# A Nanobody on BolA, Read Swap by Swap

## The starting design and how it sits

The target is BolA, a DNA-binding transcriptional regulator from Acetobacteraceae, and the binder is a nanobody, a single antibody domain that reaches its target mainly through three loops, CDR1 to CDR3. Everything said here about structure or binding is computed; none of it has been measured in a laboratory.

Target sequence: MGKSQMRLNRMKKIVETALAPQEMAIEDESHRHAHHSAVKHAEIGGGETHYRMVIVSQKFMGMNRVQRSRLVHELLREEFTTGLHALALTLKTPEEYESLPKIRP

Starting binder sequence: EVQLVESGGGLVQAGGSLRLSCVASGITIGNNWLAWYRQPPGNERDWVATIIKSLTLYADSVKGRFTVSRDNAKNTLYLQMNSLEPEDTATYYCWDATNNIWGQGTLVTVSS

Residues are numbered sequentially along each chain, not by an antibody scheme.

The starting design sits on a patch formed by helices and a nearby loop of the target. In CDR1, the binder's W33 lies against the target's A18, L19, K59 and L71. CDR2 runs along the helix bearing the target's R70, E74 and L75: I52 packs against E74 and L75, L55 against R70 and E74, and L57 against Q67 and R70. K53 hydrogen-bonds to the backbone of E74, though it also sits near the like-charged R77. The backbone of Y58 hydrogen-bonds to Q67. In CDR3, W95 packs against K59, and the backbone of A97 hydrogen-bonds to K59. The framework residue W47 covers G62, M63 and Q67.

This is the first working design. Each candidate below changes the working design of its moment and replaces it only if predicted to bind more tightly.

## CDR2 at E74, and the tip of CDR3

The first candidate carries K53→Q in CDR2 and is predicted to bind more weakly, so the working design stays. The lysine had a hydrogen bond to the backbone of the target's E74 and packed against that residue. Glutamine is polar but uncharged, so the likely cost is the lost attraction to acidic E74. The candidate's own placement is too uncertain to show new contacts.

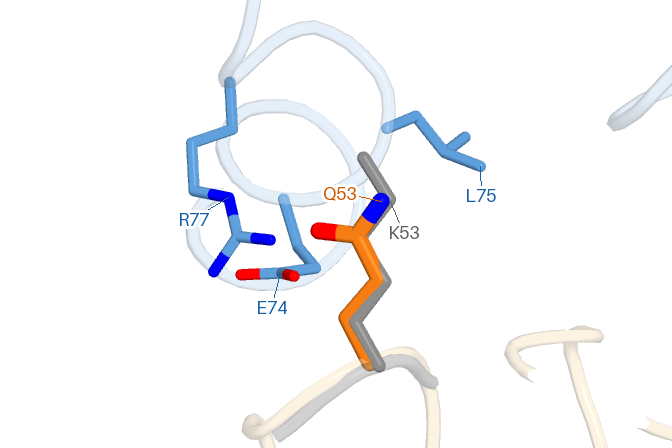
K53→Q near the target's E74, L75 and R77, with the old side chain in gray, the new one in orange and target residues in blue; the candidate is laid onto the earlier design's pose. The close-ups each come from a single predicted structure, whose polar contacts are dashed; the text counts only contacts that most of the models share.

In CDR3, the swap T98→N is computed to be unfavorable, and it is not kept. T98 has no steady contact with the target, and the model offers no dependable position for N98. The contacts therefore do not explain the result.

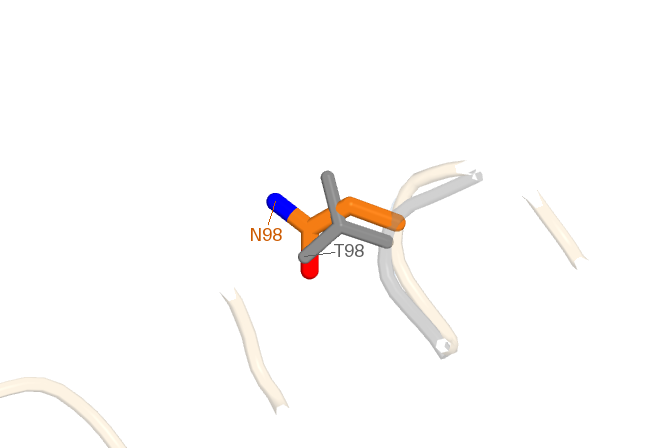
T98→N, laid onto the earlier design's pose, with no target residue close enough to be drawn.

## CDR1 over K59 and L71, with CDR2 alongside

Next come three swaps at once, W33→R, S54→A and L57→G; together they are predicted to bind more weakly, and the working design is unchanged. W33 and L57 both had substantial packing, while S54 only grazed the target's E74 and R77. Arginine probably suits the surroundings of K59 poorly, since both are positive, but the three effects cannot be separated. No reliable pose shows where the new residues go.

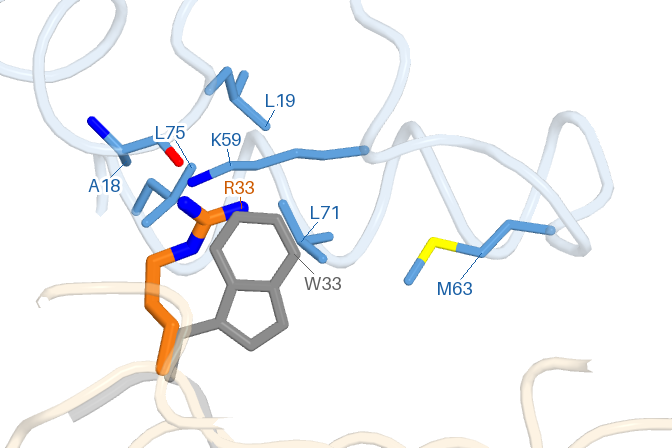
W33→R, laid onto the earlier design's pose, with the target's A18, L19, K59, M63, L71 and L75.

The candidate with L55→I in CDR2 is also computed to be unfavorable, leaving the working design as it was. L55 packs against the target's R70 and E74. Leucine and isoleucine are equally greasy and equal in size, so any cause presumably lies in their different shapes. Without a confident pose, that remains a guess.

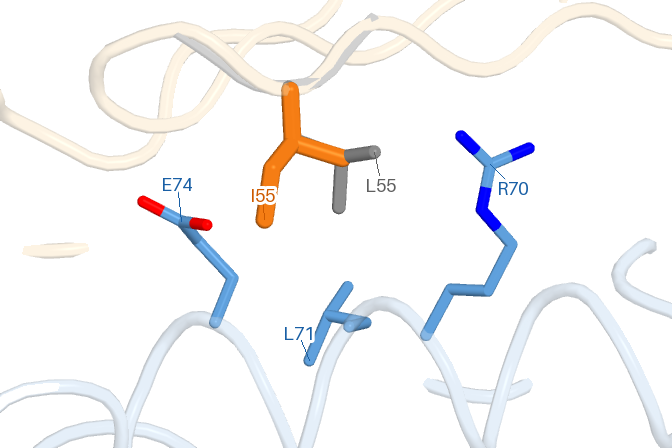
L55→I, laid onto the earlier design's pose, with the target's R70, L71 and E74.

A candidate combining W33→F, Y58→D and T98→N is predicted to bind more tightly and becomes the working design. The whole binder shifts. F33 keeps K59 and L71 but gives up A18 and L19; the backbone hydrogen bond at position 58 moves from Q67 to R70; and N98 now hydrogen-bonds to K59. Elsewhere, Y37 gains M61, L55 trades R70 for L75, L57 trades Q67 for L71, and I52 loses L75. A smaller aromatic ring at 33 may permit the shift, but no single swap can take the credit. T98→N alone fared worse in the original pose.

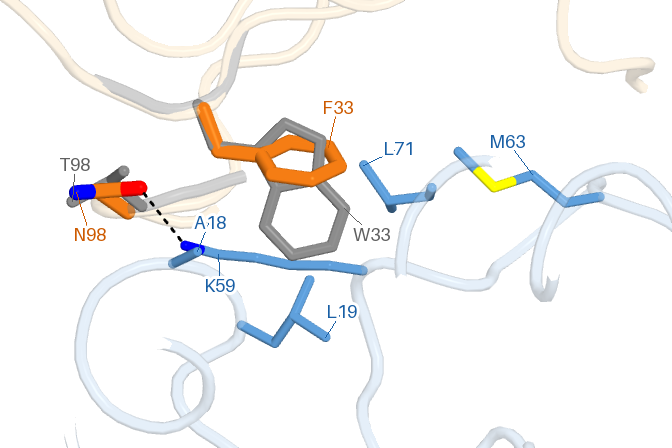
W33→F and T98→N, with the old binder laid onto the new pose, beside the target's A18, L19, K59, M63 and L71.

## Positions 55, 33 and 58

With L55→D, the candidate is predicted to bind far more weakly, so the working design holds. L55 now packs against the target's E74 and L75. Aspartate would bring a negative charge toward acidic E74 and a polar group toward greasy L75, which plausibly accounts for the size of the loss. The new pose is not trustworthy enough to check this.

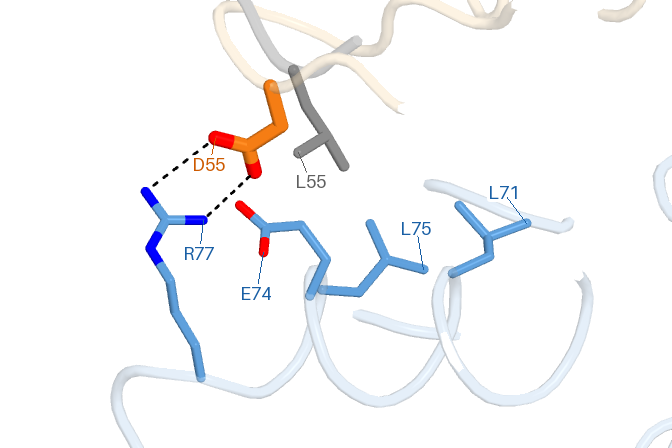
L55→D with the target's L71, E74, L75 and R77.

The pair F33→L and D58→Y is computed to be far less favorable, and neither swap is carried forward. F33 packed against K59 and L71, and the backbone of D58 hydrogen-bonded to R70. Leucine is greasy but not aromatic, so the lost ring may matter beside K59. The pairing leaves that unproven, and the new contacts cannot be read.

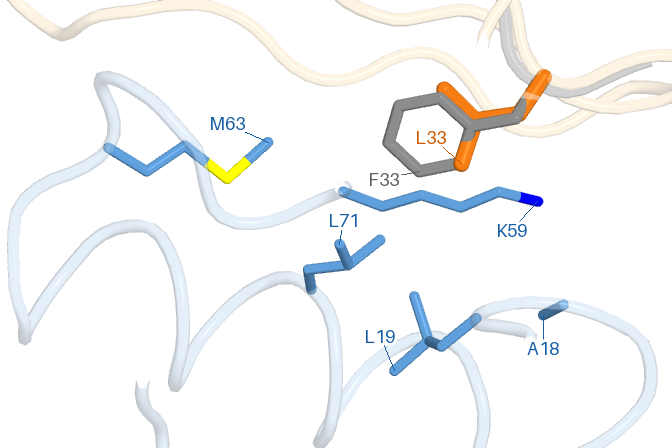
F33→L, laid onto the earlier design's pose, with the target's A18, L19, K59, M63 and L71.

K53→G, D58→Y and N98→T together are predicted to bind more weakly, and the working design remains. Since the shift, position 53 has had no steady contact, and glycine finds none either. Y58 lacks the backbone hydrogen bond to R70, while T98 merely brushes K59 where N98 had hydrogen-bonded. Those two lost polar contacts are the likeliest cause, though their shares are unknown.

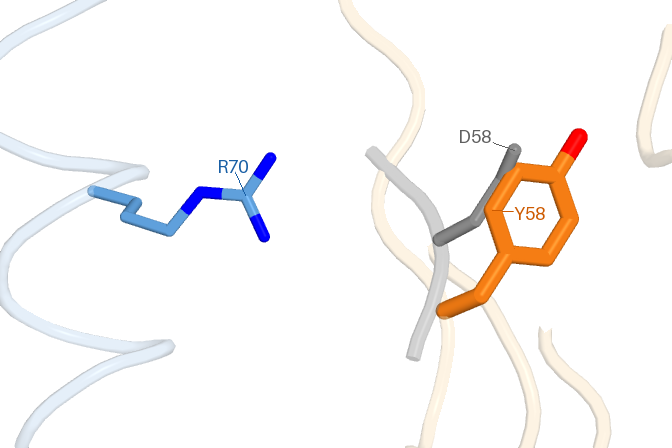
D58→Y with the target's R70.

F33→N, again alongside D58→Y, is computed to be far less favorable and is set aside. Asparagine is small and polar, so it probably makes a poor replacement for a ring resting on L71 and K59. D58→Y may contribute as well, and the model gives no firm pose with which to divide the blame.

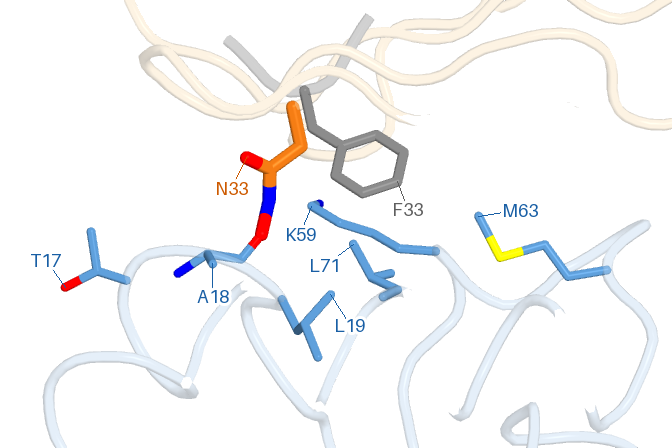
F33→N with the target's T17, A18, L19, K59, M63 and L71.

## The edge of CDR2 and the K59 side

At the edge of CDR2, A59→Q is predicted to bind about as tightly as before; with no gain, the alanine is retained. Either side chain only grazes the target's Q67. The position is probably too marginal for the extra length and polarity to matter.

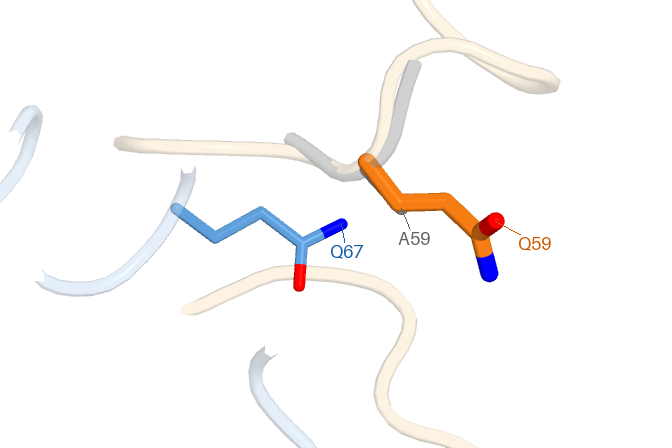
A59→Q with the target's Q67.

The triple swap L55→Y, D58→E and A97→V is predicted to bind far more weakly and leaves the working design untouched. L55 packed against E74 and L75, the backbone of D58 hydrogen-bonded to R70, and A97 packed against K59. All three new side chains are larger, so crowding is a reasonable suspicion. No confident pose confirms it or identifies the costliest swap.

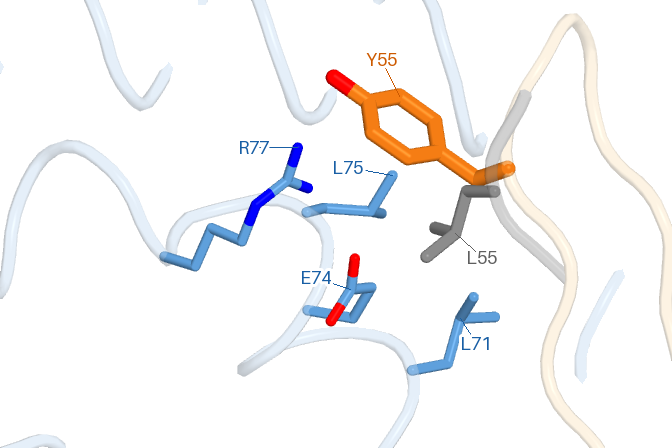
L55→Y with the target's L71, E74, L75 and R77.

Another triple, F33→L, A59→E and N98→K, is computed to be far less favorable, and the working design stands. It removes the aromatic ring at 33 and replaces N98, which hydrogen-bonded to K59, with a lysine. Two positive charges near each other would likely repel, but the three swaps are not separated and the resulting pose is unclear.

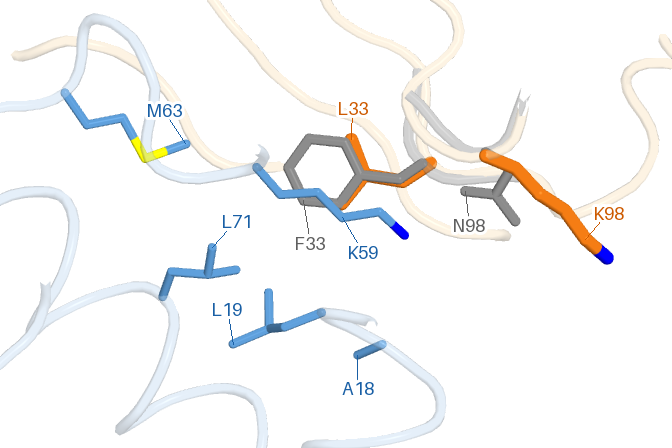
F33→L and N98→K, laid onto the earlier design's pose, with the target's A18, L19, K59, M63 and L71.

## Position 55 and the CDR1 ring

L55→I, now tried in the shifted pose, is predicted to bind more tightly and is carried forward. I55 packs against E74 and L75 just as L55 did. Around it, T50 gains M63 and I52 gains A18, while D58 loses its backbone hydrogen bond to R70 and the binder's D60 loses a salt bridge with the same residue. The added greasy packing may outweigh the lost polar contacts. The same swap was unfavorable in the original pose, so its value appears to depend on context.

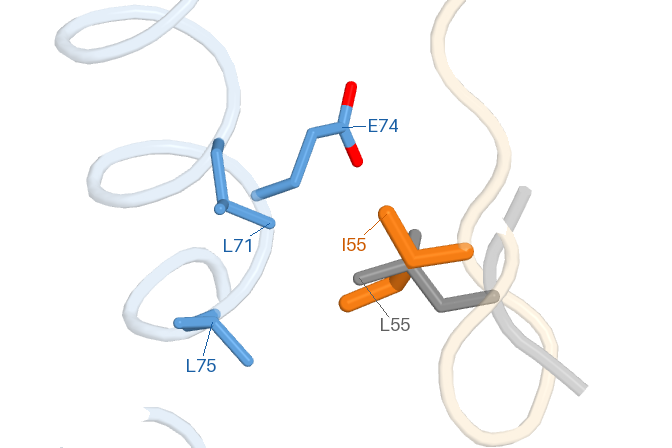
L55→I with the target's L71, E74 and L75.

With F33→Y as its only swap, the next candidate is predicted to bind far more weakly and is not kept. Tyrosine gains a hydrogen bond to the backbone of K59 and still packs against that residue, but contact with L19 and L71 disappears. The added polar group seems to cost more greasy packing than its hydrogen bond repays.

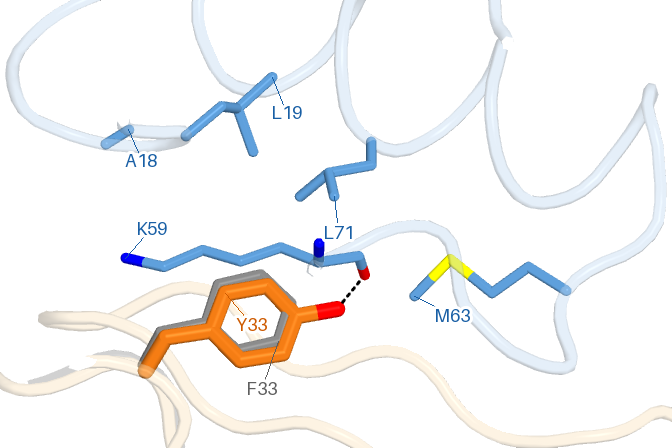
F33→Y with the target's A18, L19, K59, M63 and L71.

I55→L together with D58→Y is computed to be unfavorable, so I55 and D58 remain. L55 packs against the same E74 and L75, and Y58 brushes R70 where D58 had brushed Q67. The D60 salt bridge with R70 returns, but T50 loses M63. That lost greasy contact may contribute; the contacts at 55 and 58 explain little by themselves.

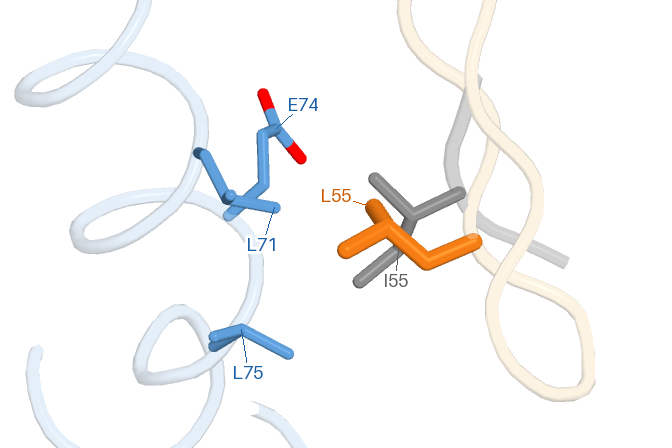
I55→L with the target's L71, E74 and L75.

## The middle of CDR2

I52→R, L57→Y and D58→F are swapped together, and the candidate is predicted to bind far more weakly; nothing is carried forward. I52 packed against A18, and L57 against R70 and L71. A charged arginine probably fits poorly in the greasy spot beside A18, though the other swaps may be equally to blame. The model finds no settled arrangement for any of them.

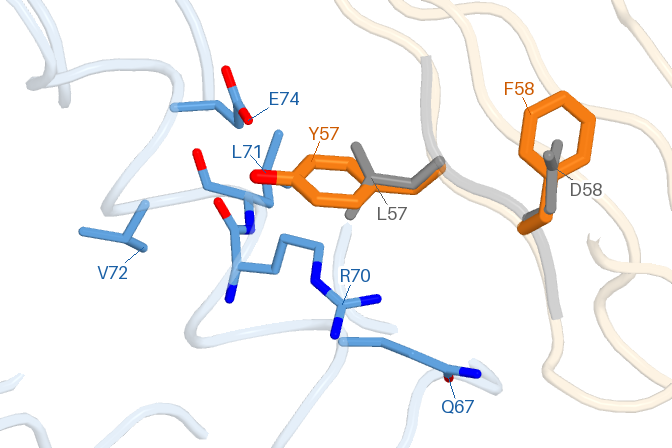
L57→Y and D58→F, laid onto the earlier design's pose, with the target's Q67, R70, L71, V72 and E74.

The pair I52→Y and D58→Q is predicted to bind more tightly and becomes the working design. Y52 keeps A18 and adds L75, while Q58, like D58 before it, only brushes Q67. The larger aromatic side chain probably helps by covering more greasy surface. Removing the negative charge at 58 could also play a part, since the two swaps were never separated.

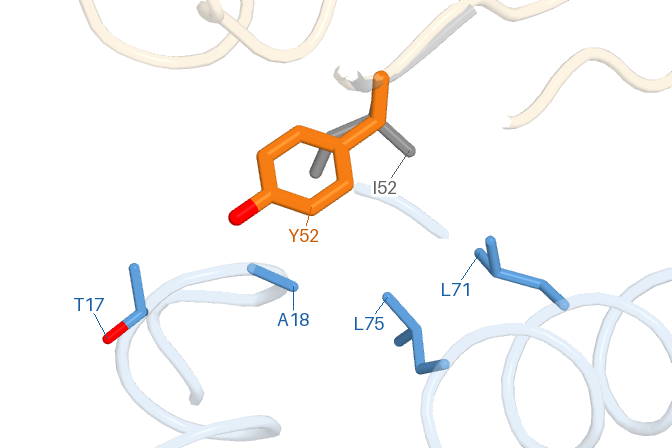
I52→Y with the target's T17, A18, L71 and L75.

F33→Y, Y52→S and I55→H together are computed to be far less favorable, and the working design is kept. All three make the side chain more polar or smaller where the binder had been packing against K59, L71, A18, E74 and L75. Losing greasy cover is the natural suspect. F33→Y was costly alone in an earlier background, but the shares here are unknown and the pose is not dependable.

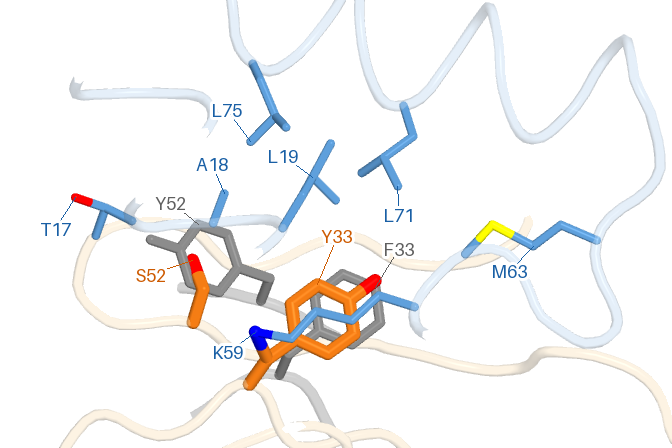
F33→Y and Y52→S with the target's T17, A18, L19, K59, M63, L71 and L75.

L57→I is predicted to bind about as tightly as the working design, so L57 stays. I57 keeps R70 and L71 and adds M63, yet this extra contact brings no computed gain. Two greasy side chains of equal size may simply serve equally well here.

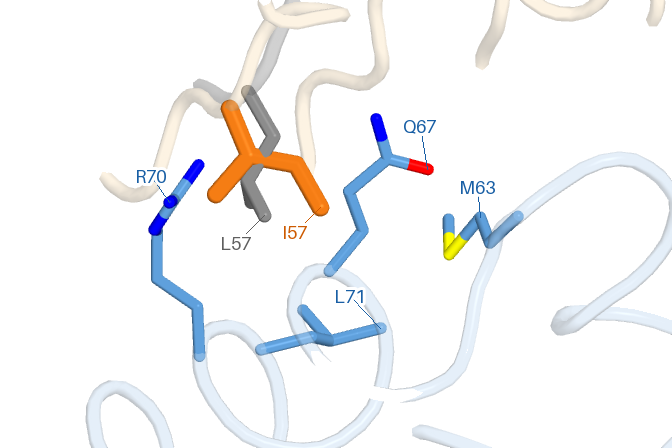
L57→I with the target's M63, Q67, R70 and L71.

## The whole interface

The best design overall is therefore the one with F33, Y52, I55, Q58 and N98. It is predicted to bind far more tightly than the starting design, with a confidently modelled interface.

Final binder sequence: EVQLVESGGGLVQAGGSLRLSCVASGITIGNNFLAWYRQPPGNERDWVATIYKSITLQADSVKGRFTVSRDNAKNTLYLQMNSLEPEDTATYYCWDANNNIWGQGTLVTVSS

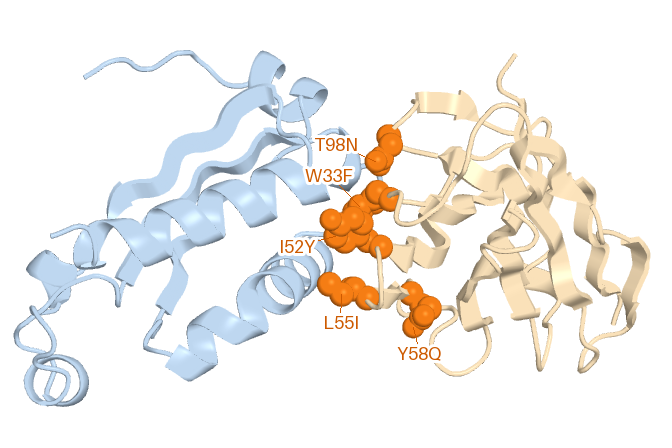
The whole final complex, with the target in pale blue, the binder in pale orange and the side chains that differ from the start as orange spheres.

## What this target wants from a binder

The predictions favor a greasy, partly aromatic surface laid over the target's A18, L71 and L75, with a polar touch at K59.

At position 33, they favor phenylalanine against K59 and L71. Tyrosine alone is far worse; leucine and asparagine also lose, but only in company with other swaps. At 55, they favor isoleucine against E74 and L75 in the shifted pose, although leucine was better in the original one. Aspartate there is clearly disfavored. At 52, tyrosine covering A18 and L75 looks best, with its credit shared with Q58. At 57, leucine and isoleucine serve equally well.

At 98, asparagine can hydrogen-bond to K59, but its benefit appeared only alongside other swaps and a new pose. Position 58 is less clear: glutamine is in the best design, and every return to tyrosine lost, always with other changes. Position 59 tolerates alanine or glutamine.

W47, W95, Y37 and W102 also contact the target in the final model, W47 and W95 packing against the M61 to M63 loop and its neighbors, and Y37 and W102 against M61. They were never varied, so their importance is inferred from contacts alone.

What to avoid is charge or strong polarity in the greasy stretch, and probably extra positive charge near K59 and R70. Finally, a swap judged in one pose deserves another look after the binder shifts: both T98→N and L55→I were unfavorable alone at first, yet each is part of the final design.